Mutating a nanobody against small ribosomal subunit protein uS9

The target is small ribosomal subunit protein uS9: MDTINSIGRRKACTARVYFTKGNGKITVNGKEFKDYFPMVSIQGIILDPLKIAGAETTYDIKVTVSGGGFKGQSEAIRLAFARTLVKINEDNKKPLKEKKYLTRDSREVERKKFGKPKARKSFQFSKR

The starting nanobody, numbered sequentially along its chain, is: QVQLVESGGGMVQPGGSLRLSCAASGFLFSFLNMHWVRRAPGKGPEWVSTINSVGDPTYYADSVKGRFTISRDNAKNTLYLQMNSLKPEDTALYYCAKPRGSGGTSLDDIGYWGQGTQVTVSS

Predicted structure:
Amino acid sequence: MDTINSIGRRKACTARVYFTKGNGKITVNGKEFKDYFPMVSIQGIILDPLKIAGAETTYDIKVTVSGGGFKGQSEAIRLAFARTLVKINEDNKKPLKEKKYLTRDSREVERKKFGKPKARKSFQFSKR
Amino acid sequence: QVQLVESGGGMVQPGGSLRLSCAASGFLFSFLNMHWVRRAPGKGPEWVSTINSVGDPTYYADSVKGRFTISRDNAKNTLYLQMNSLKPEDTALYYCAKPRGSGGTSLDDIGYWGQGTQVTVSS
Repeated sequence: MDTINSIGRRKACTARVYFTKGNGKITVNGKEFKDYFPMVSIQGIILDPLKIAGAETTYDIKVTVSGGGFKGQSEAIRLAFARTLVKINEDNKKPLKEKKYLTRDSREVERKKFGKPKARKSFQFSKR
Repeated sequence: QVQLVESGGGMVQPGGSLRLSCAASGFLFSFLNMHWVRRAPGKGPEWVSTINSVGDPTYYADSVKGRFTISRDNAKNTLYLQMNSLKPEDTALYYCAKPRGSGGTSLDDIGYWGQGTQVTVSS
């Protein structure tokens, strides 16, 4: 097993990422990471899942990304990185979920309903 | 069902050598950095060595640098520690450790420990 991959989508952007064992080299659409994304704020968005997982120098990562602008692309890549890190080490799931890096859309992170009357829940409750 | 099983410990005279092994299962061993940690009698854990998922780079605590060599065989899911020129202060329970986040050389990055193998350096 030499490659683990995931897809991340954000608005019109689609990112495909391919993790292999390595030393932290990242390419995006064939270019070195910082050449493709020279803006430090964008770099920070993309790298944050790797920082949380302690994996900034652990993998070589190939990214293909299309659509939208650089911020949308960075968020698509961030989602794809987070998903892949969970595939590699399930211990990454909790901290990445707490940062909301495992959800594609902000509406998917709705707070749990509180104080809601149970009149609408007439069938069995599922366990969490 | 992460499992880390250390072996290869024992009693040895000062100046001797031992090779520790750690059999790993239940996770993607070849994709993670791996650590050796030790706990001497009456002391807390001490990070010893770390190896990148591909076998290079390697990192060592100053106390063992030049004497210990970490290595791995990803085909066998096995981590090794070659310990040469052993000293009485190397006496400890040695643990193989899986990273919490797959990087770093901090004890805070330890997500799972094996049961350990005892190394005793004494005449």

Every structure and binding outcome described here is computed rather than measured.

Round 1 tries L28T/S53A/S102A on the starting nanobody, the first incumbent. L28 in CDR1 rests against target I88, S53 in CDR2 grazes target K21 and T58, and S102 in CDR3 hydrogen-bonds to target Y59 and, backbone to backbone, to target A53. The predicted result is a setback. The variant has no reliable pose, and the blame cannot be divided among its mutations.

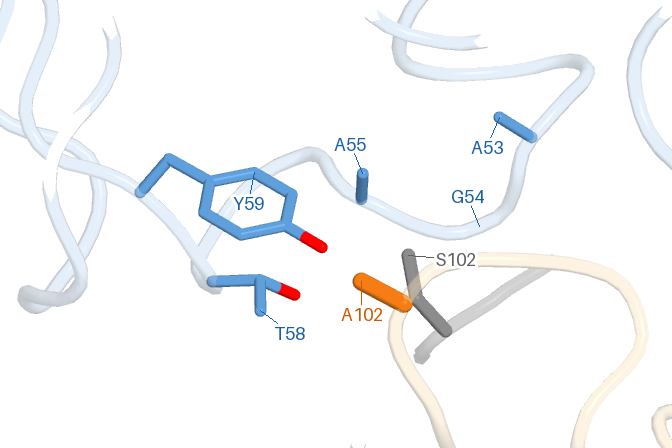
S102A near target A53, G54, A55, T58 and Y59, with the old side chain gray, the new one orange and target residues blue. Throughout, dashed lines are the polar contacts of just the one model drawn; a bond that most other predictions lack is treated as absent in the text.

Round 2 tries F31L/V54Y/K98S. F31 in CDR1 lies against target D2, I4, T20, K21, Y59 and I88, and V54 in CDR2 touches target K21. K98 in CDR3 forms a hydrogen bond with target N89 and a salt bridge with target D91. With these mutations in place, predicted binding is weaker than for the incumbent. No clear binding mode emerges. Losing the aromatic ring or the charge could matter, as could the added bulk at position 54.

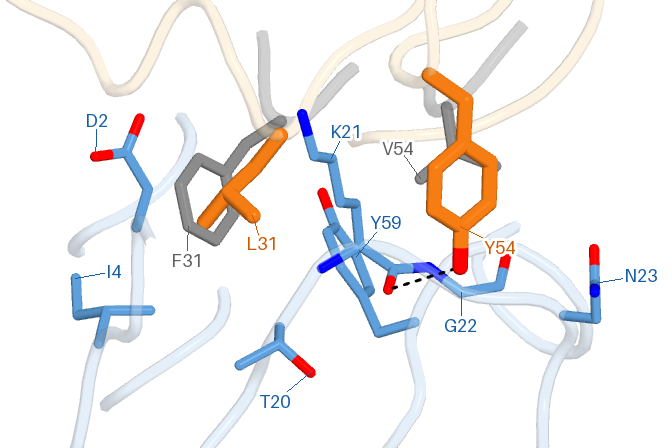
F31L and V54Y near target D2, I4, T20, K21 and Y59.

Round 3 tries K98Y alone, replacing the lysine that engages target N89 and D91. When it is introduced into the incumbent, modelled binding declines. The tyrosine's placement is uncertain, but it cannot form a salt bridge, which suggests that the positive charge is useful here.

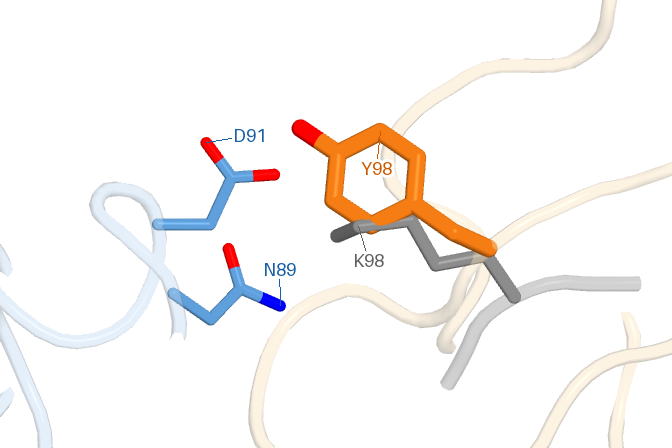
K98Y near target N89 and D91.

Round 4 tries G103Q in CDR3, where the glycine backbone hydrogen-bonds to the backbone of target G54. In the prediction, this is a setback. There is no dependable pose to show why glutamine fares worse.

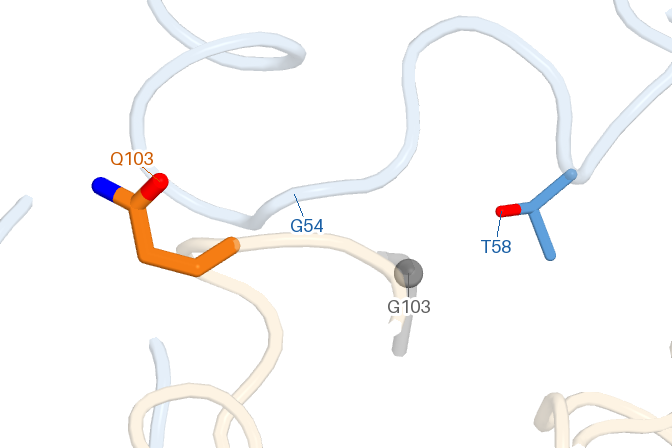
G103Q near target G54 and T58, overlaid on the earlier design's pose.

Round 5 tries L28I/G101F/G103D. L28 touches target I88, and both CDR3 glycines hydrogen-bond to the backbone of target G54. With these mutations in place, predicted binding is stronger, and all three carry forward in the new incumbent. I28 reaches target I4 as well as I88. F101 trades its backbone bond for packing against target A53 and R120, while D103 keeps its bond and nestles against target G54. Elsewhere, F31 gains contact with target F19, L32 with target I88, and S102 with target T58. Broader packing probably explains the gain, though no single mutation can be credited.

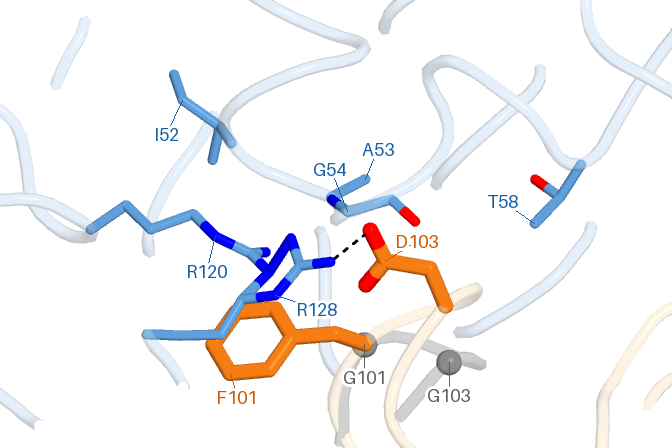
G101F and G103D near target I52, A53, G54, T58 and R120, with the earlier binder overlaid on the variant's pose.

Round 6 tries S106W at a CDR3 serine that only brushes target K127. When it is introduced, computed binding declines sharply. The nanobody can no longer be placed with confidence. Losing so light a contact hardly explains this, so the large indole may crowd the interface or disturb the loop.

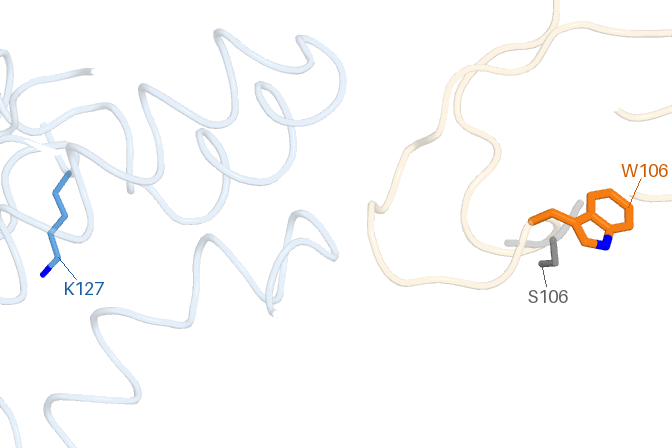
S106W near target K127.

Round 7 tries S102L. The serine sits against target A55, T58 and Y59 and hydrogen-bonds to target A53 and Y59. The predicted result is a large setback. No trustworthy pose remains. Leucine lacks the hydroxyl and may also be too large for this site.

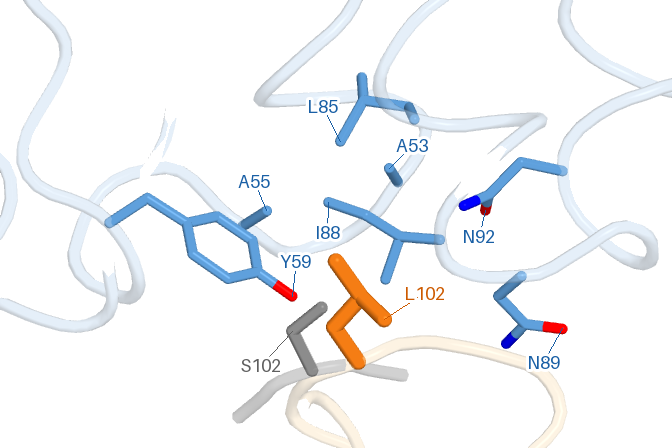
S102L near target A53, A55, Y59, L85, I88 and N89.

Round 8 tries S102V, replacing the same serine beside target Y59 with a shorter hydrophobic residue. With it in place, modelled binding is weaker than for the incumbent. The pose is again uncertain. Valine also lacks the hydroxyl, and its smaller size may explain why it costs less than leucine.

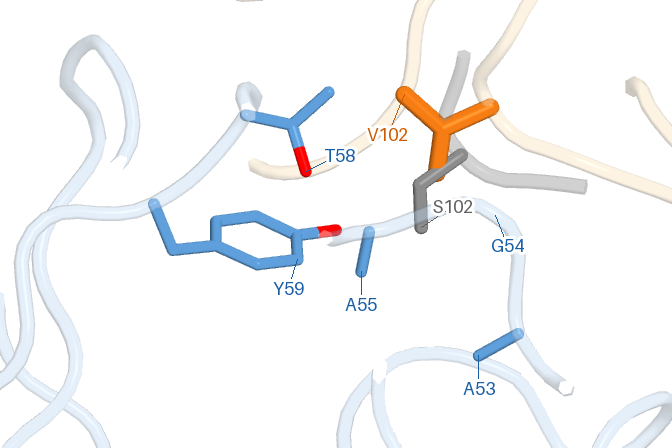
S102V near target A53, G54, A55, T58 and Y59, overlaid on the earlier design's pose.

Round 9 tries L32I/F101W/S102W. L32 in CDR1 contacts target I88 and N89, F101 leans on target A53 and R120, and S102 bonds to target A53 and Y59. When these mutations are introduced, predicted binding declines steeply. No convincing complex results. Adjacent tryptophans may be hard to accommodate, but their effects cannot be separated from that of L32I.

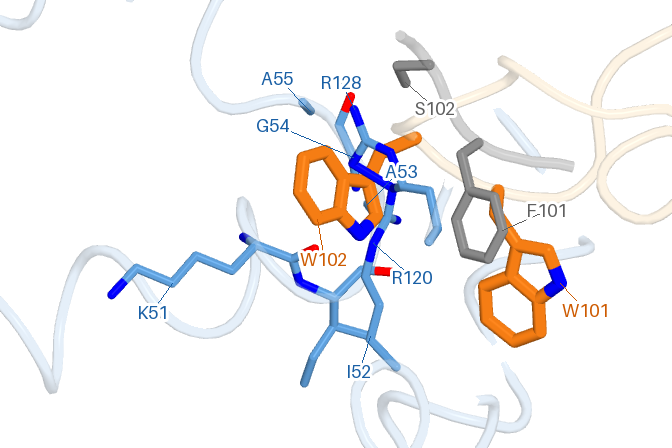
F101W and S102W near target I52, A53, G54, A55 and R120, overlaid on the earlier design's pose.

Round 10 tries L32I alone, at the leucine lying against target I88 and N89. The computed outcome is a large setback. The new contacts cannot be assigned. Isoleucine matches leucine in size and is similarly hydrophobic, but it branches closer to the backbone, so shape is the likely issue.

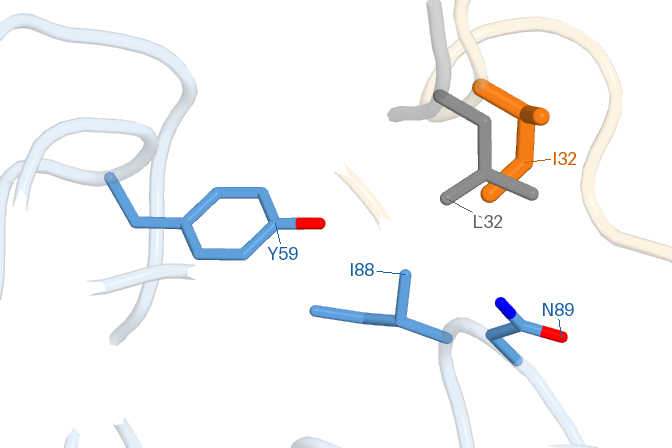
L32I near target Y59, I88 and N89.

Round 11 tries V54I, slightly enlarging the CDR2 residue that rests on target K21. With it in place, predicted binding is stronger, and the variant becomes the incumbent. I54 only skims target K21 in this model, so the contacts do not explain the gain.

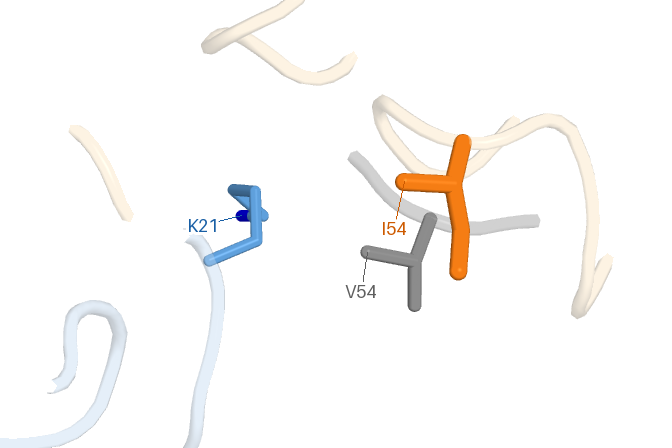
V54I near target K21.

Round 12 tries F31H/R100L/D103S. F31 is surrounded by target D2, I4, F19, T20, Y59 and I88. In CDR3, R100 makes a backbone hydrogen bond to target N89, and D103 makes one to target G54. When these mutations are introduced, modelled binding drops a long way. The pose is unresolved. A more polar ring may suit the largely hydrophobic patch poorly, and removing two charged side chains may also hurt.

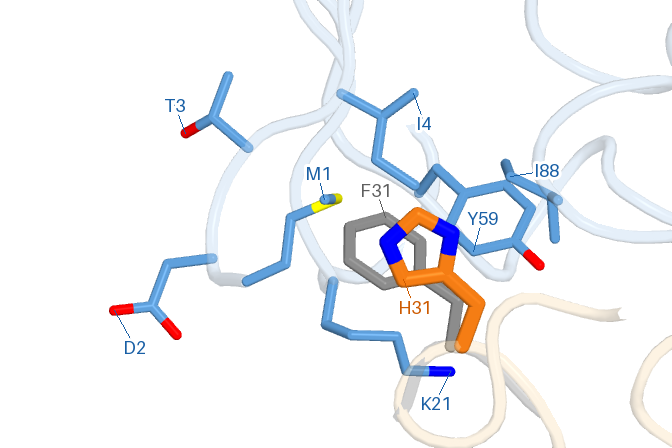
F31H near target D2, I4, K21, Y59 and I88, overlaid on the earlier design's pose.

Round 13 tries S102A alone, removing only the hydroxyl from the serine that bonds to target Y59. The predicted result is a large setback. A102 keeps the backbone bond to target A53 and still touches target A55 and T58, but it loses both the hydrogen bond and the packing with target Y59. Since alanine adds no bulk, the hydroxyl itself appears important, which fits every substitution tried here.

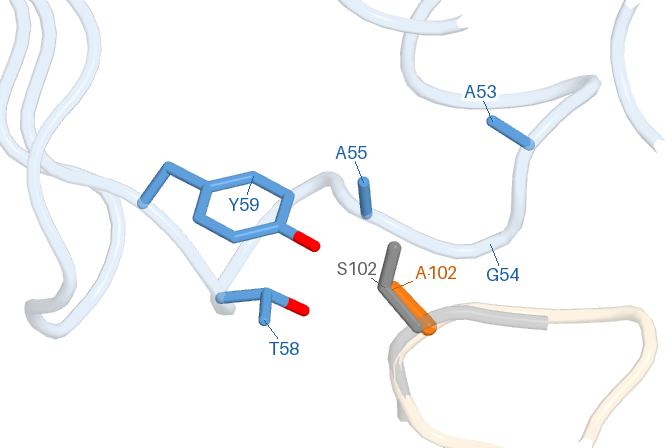
S102A near target A53, G54, A55, T58 and Y59.

Round 14 tries S102L on the incumbent that now carries I54, where the serine still bonds to target A53 and Y59. With it in place, computed binding is far weaker. As in round 7, no reliable pose appears, probably because the hydroxyl is lost and bulk is added.

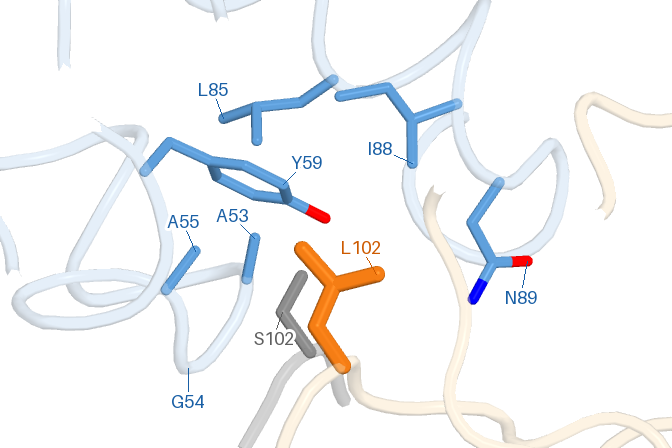
S102L near target A53, G54, A55, Y59, L85 and I88.

Round 15 tries L107T at a CDR3 leucine with no consistent target contact. When it is introduced, predicted binding improves, and the mutation is kept. The pose shifts, with T107 meeting target F123 and framework residue W47 meeting target F125. The smaller, more polar side chain may let the nanobody settle against these aromatic residues near the target's C-terminus.

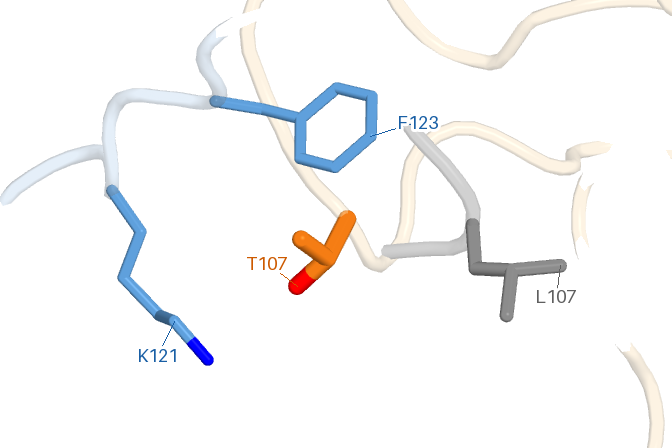
L107T near target K121 and F123, with the earlier binder overlaid on the variant's pose.

The best design carries L28I/V54I/G101F/G103D/L107T, has a confidently modelled interface, and is predicted to bind far better than the start: QVQLVESGGGMVQPGGSLRLSCAASGFIFSFLNMHWVRRAPGKGPEWVSTINSIGDPTYYADSVKGRFTISRDNAKNTLYLQMNSLKPEDTALYYCAKPRFSDGTSTDDIGYWGQGTQVTVSS

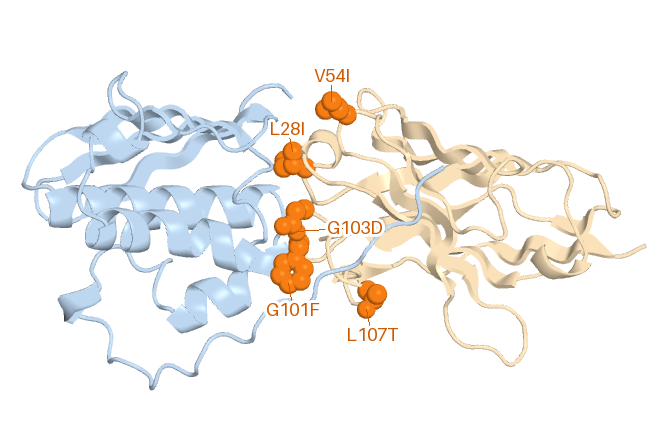
The final complex, with the target pale blue, the nanobody pale orange and the side chains that differ from the start as orange spheres.

The predictions favor a binder that combines hydrophobic packing from CDR1 with polar bonds from CDR3. In CDR1, they favor aromatic F31 in the patch around target I4, F19, Y59 and I88, flanked by aliphatic I28 and specifically leucine at position 32. In CDR2, isoleucine is preferred to valine at position 54, beside target K21.

In CDR3, the best-supported preference is serine at position 102, which is small and offers a hydroxyl to target Y59. Positively charged K98 pairs with target D91, while the backbones of P99 and R100 bond to target N89. In the final model, R100 also hydrogen-bonds to target N92, F101 covers target A53, G54 and R120, and acidic D103 forms a salt bridge with target R120, although these side chains' separate contributions are untested. Threonine is favored over leucine at position 107, next to target F123.

The predictions argue against replacing S102 with a nonpolar residue, small or large, and against isoleucine at position 32, tyrosine at 98, glutamine at 103 and tryptophan at 106.